The target is a PRD domain-containing protein from Bacillales.

Target sequence: MEGKVQELYRKSENYELCVEVMQFTENLLRQEHIQTTDAQKLSLLSHLSAMVYRSTHKERIEPIDKHLFQEVSKQSIEMAEKVCNRLTDLHEDEKYLLSIHFETAKMKD

Starting nanobody, numbered sequentially: QLQLVESGGGLVQAGGSMRLSCAASRNIILFAMGWHRQAPGKQRELVAKIDVFGTDYADSVKGRFTISRDNTKNTVYLQMNSLKVEDTAVYYCAARDSRTKETYWGQGTQVTVSS

The predicted pose of the binder on its target:
């Protein structure tokens, strides 16, 4: 697990920013009383690493079909928006993709 | 609530390929989707699963089967290649709502692999 975590930080191509964004996100999860498994944390880091990469290289995702996300809670979308606001040059729809990590994490395995 | 309908099963020669489909009655973006199978006289076993975090496969099918999903069509697929007689089973689509912990099952579709 530790080697995989280090690999994901490096894949972001901005190691220190990715660490900072992951720490911000973990603190946000704690504030919202959302517990995550190790598997969920790794999946979340993989997603955050890709977001940091896209921010750093100014590579925007394609617009998404927002109707697919209508059942995602306002809480999860707002959490995701806060994380996205820590980065620059992201497509505004990034928050919807990230929000699924928060929404599904509200449940125990 | 959530209805799942499998299709695509049938008879196939060993070494052949087959694609199963599972149509869901509603949006599945927050669901963990999977395929299970049950051979005669055996317990139902997980074959493959897919969620927003990735995919996972039973060891017996790795490299031969591929699970995928199309969220715009509320559909999950299982592409089965290099089929073996031991793959003969009823295949069931399953959906787990992570928030409610409810699991929904389809009716199943028979896959028969002949030698």
């Amino acid at each position: 697990m530790e080697g995989k975590v280090q690999e994901l930080y490096r894949k972001s191509e901005n190691y220190e920013l990715c660490v900072e964004v992951m720490q911000f996100t973990e603190n946000l999860l704690r504030q919202e009383h959302i517990q995550t498994t190790d598997a969920q944390k790794l999946s979340l880091l993989s997603h955050l690493s890709a977001m940091v990469y896209r921010s750093t290289h100014k590579e925007r995702i394609e617009p998404i079909d927002k109707h697919l996300f209508q059942e995602v809670s306002k809480q999860s979308i707002e959490m995701a928006e806060k994380v996205c606001n820590r980065l620059t040059d992201l497509h505004e729809d990034e928050k919807y993709l990230l929000s699924i990590h928060f929404e599904t994490a509200k449940m125990k395995d | 609530q959530l209805q799942l309908v499998e299709s695509g099963g049938g008879l196939v020669q060993a070494g052949g390929s087959m694609r199963l489909s599972c149509a869901a009655s509603r949006n599945i973006i927050l669901f963990a989707m999977g395929w299970h199978r049950q051979a005669p006289g055996k317990q139902r076993e997980l074959v493959a699963k897919i969620d927003v975090f990735g995919t996972d496969y039973a060891d017996s099918v790795k490299g031969r089967f591929t699970i995928s999903r199309d969220n715009t069509k509320n559909t999950v697929y299982l592409q089965m290649n290099s089929l073996k007689v031991e793959d003969t089973a009823v295949y069931y689509c399953a959906a787990r709502d992570s928030r409610t912990k409810e699991t929904y099952w389809g009716q199943g579709t028979q896959v028969t692999v002949s030698s």

Every structure here, and every gain, loss or tie, is computed rather than measured.

## Candidate 1

Problem: Binder S98, in CDR3, grazes target T104 and M107. What does S to E at position 98 do?

Solution: The candidate performs about the same in silico, so the start remains the running best. E98 packs against target T104, while contacts gained and lost elsewhere may cancel out.

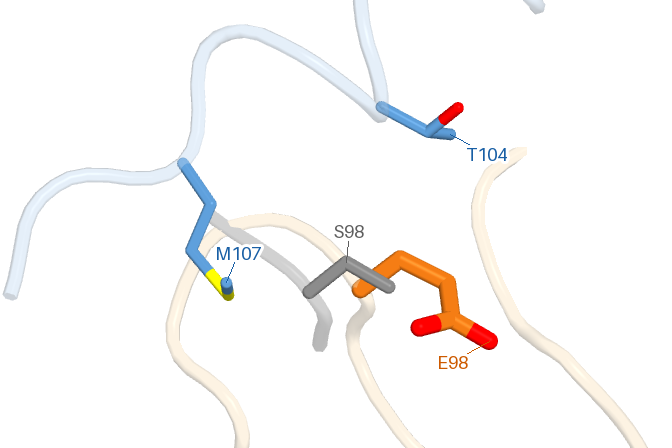
S to E at position 98 near target T104 and M107, with the old side chain gray, the new orange and target residues blue. These views use one predicted model apiece and draw its polar contacts as dashes; the discussion ignores those that don't recur across predictions.

## Candidate 2

Problem: Binder F53, in CDR2, rests on target S43 and H101, while binder T100 brushes target M107. How do F to Q at position 53 and T to D at position 100 fare?

Solution: The modelled interface improves greatly, and both edits carry forward. Q53 still meets target S43, D100 has no steady partner, and binder S98 gains a hydrogen bond to target T104's backbone. A polar residue may suit position 53, though neither edit is isolated.

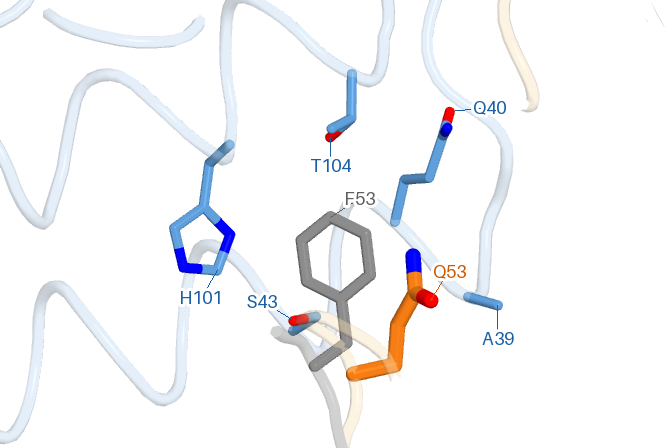
F to Q at position 53 near target S43 and H101.

## Candidate 3

Problem: Binder V52 lies against target I100 and H101, its backbone hydrogen-bonding to target S43, which binder Q53 also touches. What follows from V to E at position 52 and Q to Y at position 53?

Solution: The pair underperforms the running best in silico. E52 retains only target H101, and Y53 rests on target S43. Carboxylate probably suits this partly hydrophobic patch poorly.

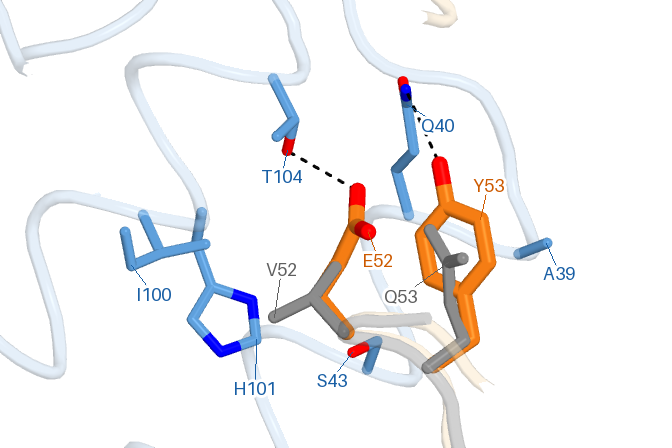
V to E at position 52 and Q to Y at position 53 near target S43, I100 and H101.

## Candidate 4

Problem: Binder V52 contacts target S43, I100 and H101, while binder D100 has no stable contact. What about V to H at position 52 with D to T at position 100?

Solution: These edits are expected to enhance affinity and join the running best. H52 packs against target I100, H101 and T104, hydrogen-bonding to the last, while T100 grazes target K108. The polar ring's longer reach plausibly helps.

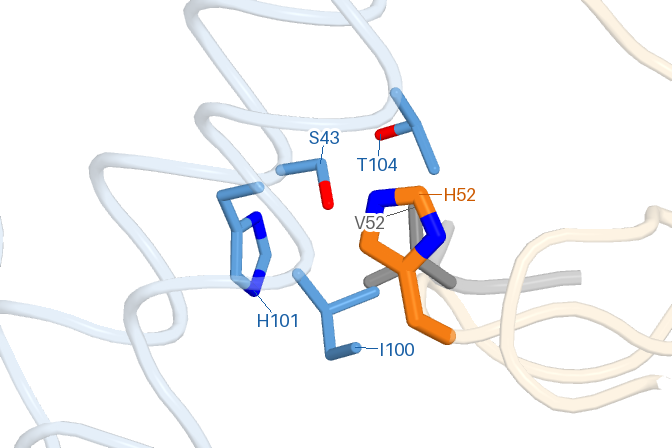
V to H at position 52 near target I100, H101 and T104.

## Candidate 5

Problem: Binder S98 hydrogen-bonds to target T104's backbone, and binder T100 skims target K108. How do S to F at position 98 and T to I at position 100 compare?

Solution: The modelled interface deteriorates. Position 100 stays marginal, F98 trades the hydrogen bond for packing, and binder R99 loses packing against target E103, T104 and K106. Added bulk may displace CDR3.

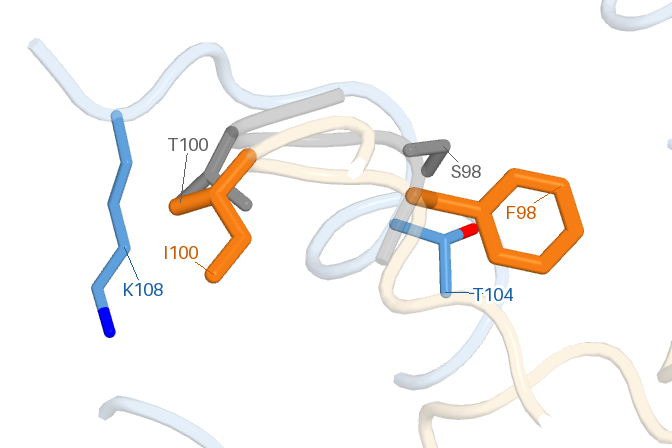
S to F at position 98 and T to I at position 100 near target T104 and K108.

## Candidate 6

Problem: Binder N27, in CDR1, hydrogen-bonds to target L68's backbone. Binder R99 forms a salt bridge with target E103 and lies along target T104, K106 and K108. What happens with N to S at position 27 and R to Y at position 99?

Solution: Affinity is expected to fall sharply. No reliable pose emerges, but serine may be too short for the hydrogen bond, and tyrosine cannot form the salt bridge.

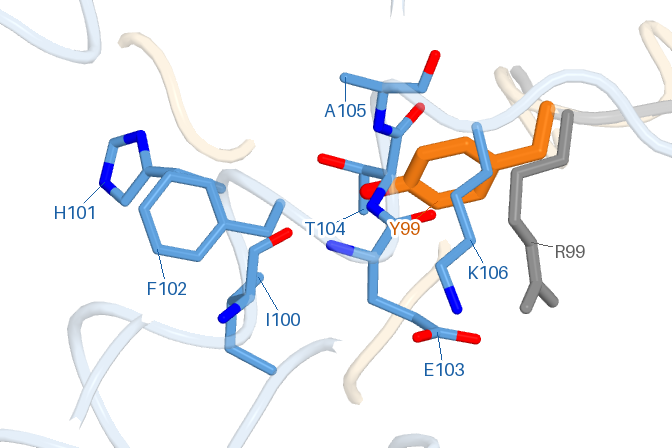
R to Y at position 99, overlaid on the earlier pose near target E103 and T104.

## Candidate 7

Problem: Binder R26 forms a salt bridge with target E71, and binder S98 bonds to target T104's backbone. What do R to Y at position 26 and S to G at position 98 do?

Solution: They underperform badly in silico. Y26 finds no steady partner, G98 only brushes target M107, and other contacts shift. Losing both polar links is the likely cost.

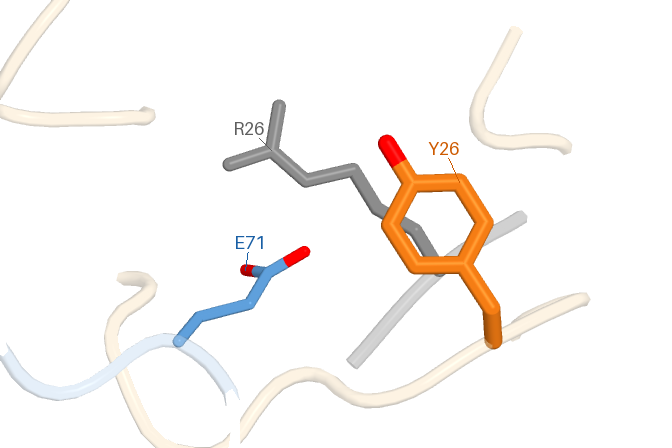
R to Y at position 26 near target E71.

## Candidate 8

Problem: Binder R99 pairs with target E103 and shares a backbone hydrogen bond with target K108, while binder K101 grazes target M107. How do R to I at position 99 and K to E at position 101 fare?

Solution: The modelled interface deteriorates severely, leaving the pose uncertain. Making CDR3 more negative near acidic target E103 may be responsible.

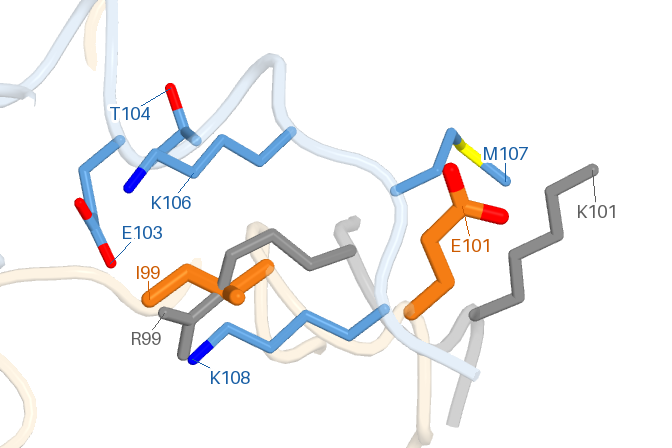
R to I at position 99 and K to E at position 101, overlaid on the earlier pose near target E103 and M107.

## Candidate 9

Problem: Binder L30 nestles against target E71, I100 and E103, and binder S98 bonds to target T104. What comes of L to R at position 30 and S to D at position 98?

Solution: These edits are expected to reduce affinity greatly. The binder docks differently, with neither new residue in steady contact. Charge is probably hard to accommodate where leucine packed.

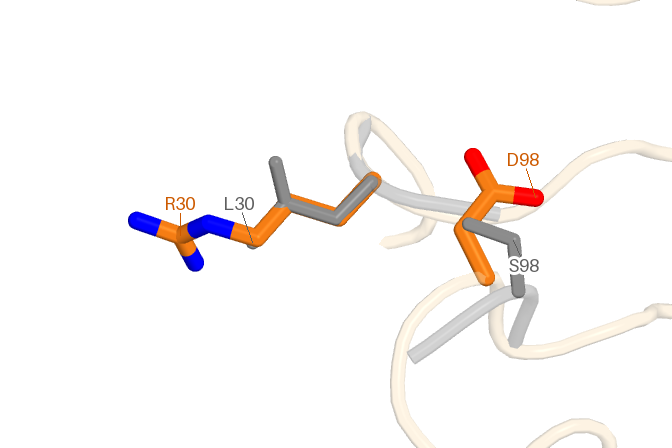
L to R at position 30 and S to D at position 98, with the earlier binder superposed on this candidate.

## Candidate 10

Problem: Binder N27 bonds to target L68's backbone, and binder I29 sits on target L68, F69 and I100. What about N to F at position 27 with I to L at position 29?

Solution: In silico, the candidate underperforms by a wide margin and has no dependable pose. Phenylalanine's side chain cannot supply the hydrogen bond, and leucine's different branching might also matter.

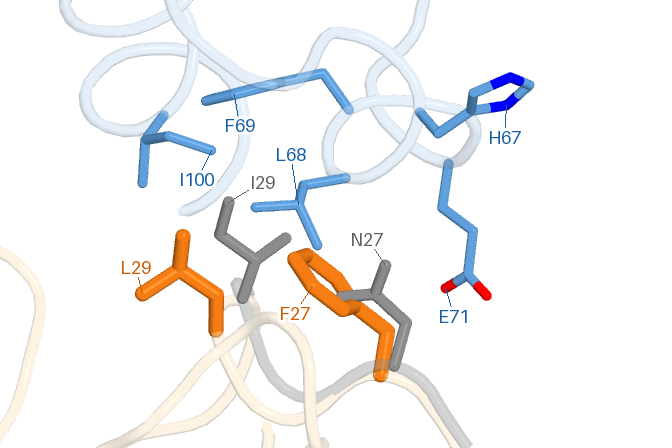
N to F at position 27 and I to L at position 29, overlaid on the earlier pose near target L68 and F69.

## Candidate 11

Problem: Given binder N27's hydrogen bond to target L68, what does N to F at position 27 do alone?

Solution: The modelled interface deteriorates sharply. F27 packs against target L68, F69 and E71, but binder L30 loses target I100. The new packing apparently cannot replace the hydrogen bond, and leucine's effect at position 29 remains unknown.

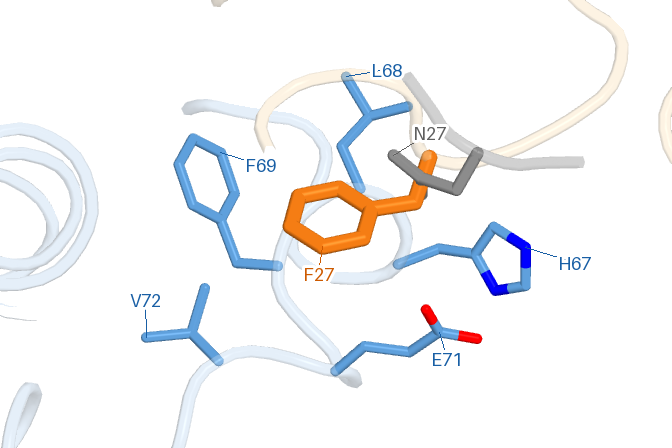
N to F at position 27 near target L68, F69 and E71.

## Candidate 12

Problem: Binder R26 and R99 form salt bridges with target E71 and E103, respectively. How do R to K at position 26 and R to Q at position 99 compare?

Solution: A large reduction in affinity is expected, with no trustworthy pose. Lysine keeps its charge whereas glutamine is neutral, so position 99 seems the likelier cause, though either could contribute.

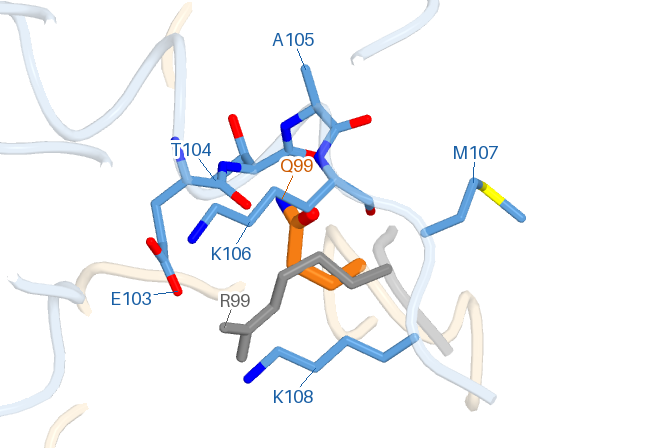
R to Q at position 99, overlaid on the earlier pose near target E103 and K108.

## Candidate 13

Problem: Binder K101 lightly touches target M107. What follows from K to D at position 101?

Solution: It underperforms heavily in silico. D101 has no stable contact, binder S98 loses its hydrogen bond, and binder R99 shifts from target T104 and K106 to M107. The charge reversal may act indirectly by rearranging CDR3.

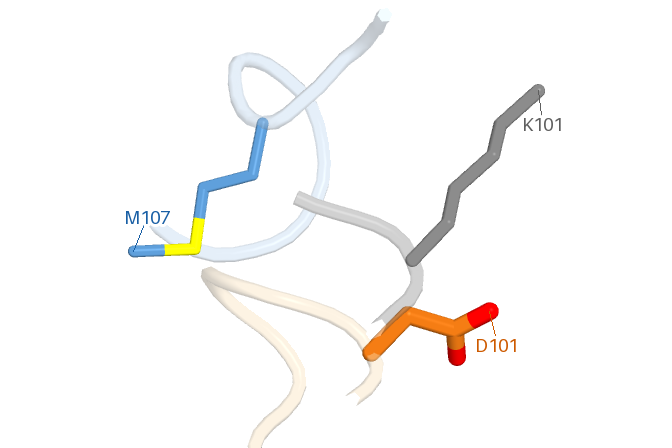
K to D at position 101 near target M107.

## Candidate 14

Problem: Binder R26 pairs with target E71. What is the effect of R to G at position 26?

Solution: The edit is expected to reduce affinity substantially. G26 makes no lasting contact, and binder N71 and R99 lose packing against target L68 and E103, respectively. The salt bridge probably anchors CDR1.

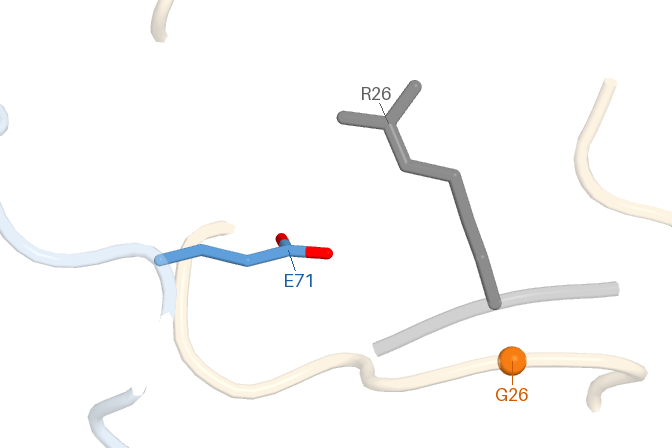
R to G at position 26 near target E71.

## Candidate 15

Problem: Binder L30 touches target E71, I100 and E103, while binder H52 covers target I100, H101 and T104. What happens with L to S at position 30 and H to T at position 52?

Solution: The modelled interface deteriorates greatly. The pose changes and neither replacement holds a contact, suggesting that these smaller side chains cannot cover the patch around target I100.

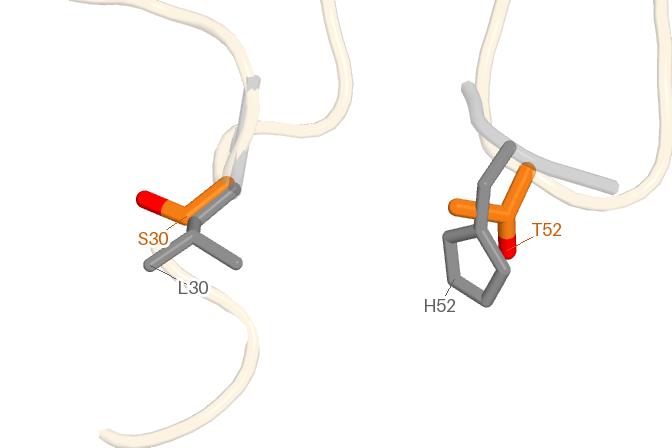
L to S at position 30 and H to T at position 52, with the earlier binder superposed on this candidate.

## Candidate 16

Problem: Binder Q53 leans on target S43. How does Q to S at position 53 fare?

Solution: It outperforms the running best in silico and replaces it. S53 hydrogen-bonds to target S43, probably because the short side chain places its hydroxyl at a suitable distance.

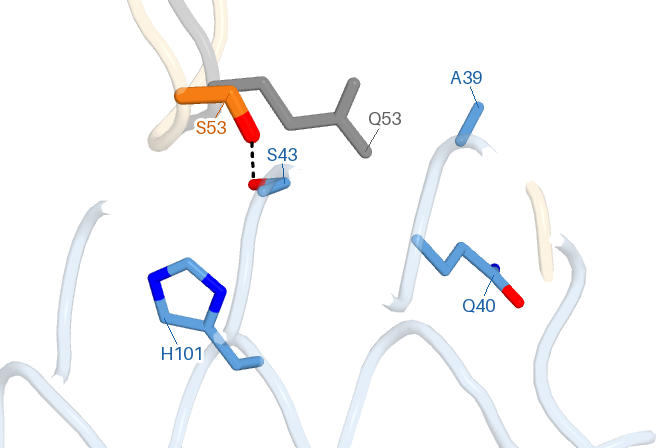
Q to S at position 53 near target Q40 and S43.

## Candidate 17

Problem: Binder H52 rests against target I100, H101 and T104. What does H to A at position 52 do?

Solution: Expected affinity drops steeply. A52 merely grazes target S43, I100 and H101, and binder S53 loses its hydrogen bond. The ring likely fills space and positions its neighbour.

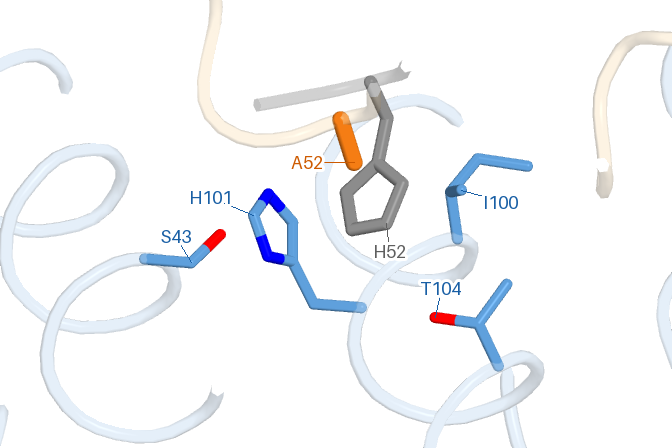
H to A at position 52 near target I100, H101 and T104.

## Candidate 18

Problem: Binder R26 pairs with target E71, and binder I29 contacts target L68, F69 and I100. What about R to A at position 26 with I to Y at position 29?

Solution: The candidate greatly underperforms in silico, and its placement is unresolved. Alanine cannot form the salt bridge, and tyrosine may crowd the hydrophobic patch.

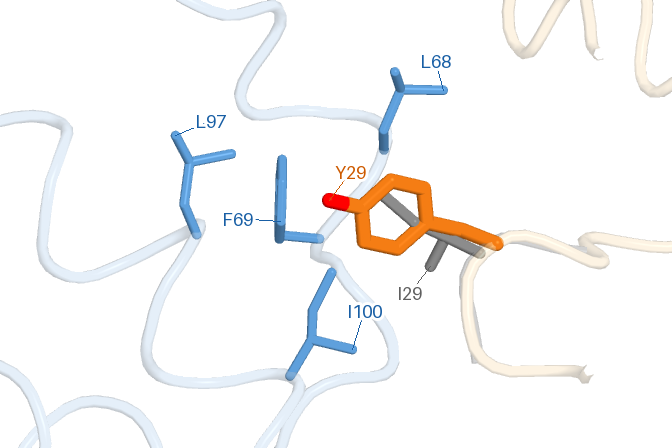
I to Y at position 29, overlaid on the earlier pose near target L68, F69 and I100.

## What the target wants

Candidate 16 is best overall and far outperforms the start in silico. Its net edits are V to H at position 52 and F to S at position 53.

Final sequence: QLQLVESGGGLVQAGGSMRLSCAASRNIILFAMGWHRQAPGKQRELVAKIDHSGTDYADSVKGRFTISRDNTKNTVYLQMNSLKVEDTAVYYCAARDSRTKETYWGQGTQVTVSS

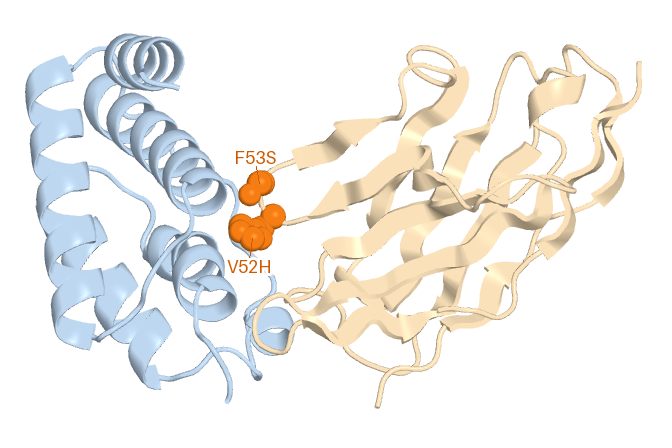
The final complex, with the target pale blue, the binder pale orange and side chains that differ from the start as orange spheres.

In the binder's CDR1, the predictions favor R26 for pairing with target E71 and N27 for bonding to target L68's backbone. Aliphatic I29 and L30 appear to suit the surface around target I100, though neither is edited alone. In CDR2, they favor histidine at position 52, spanning target I100, H101 and T104, and a small hydroxyl side chain at position 53 for target S43. In CDR3, they favor S98 for target T104's backbone, R99 for target E103, and lysine at position 101, while position 100 makes little contact.

The predictions argue against removing either arginine, placing a bulky ring at position 27, shrinking position 52, making position 30 polar or making position 101 acidic.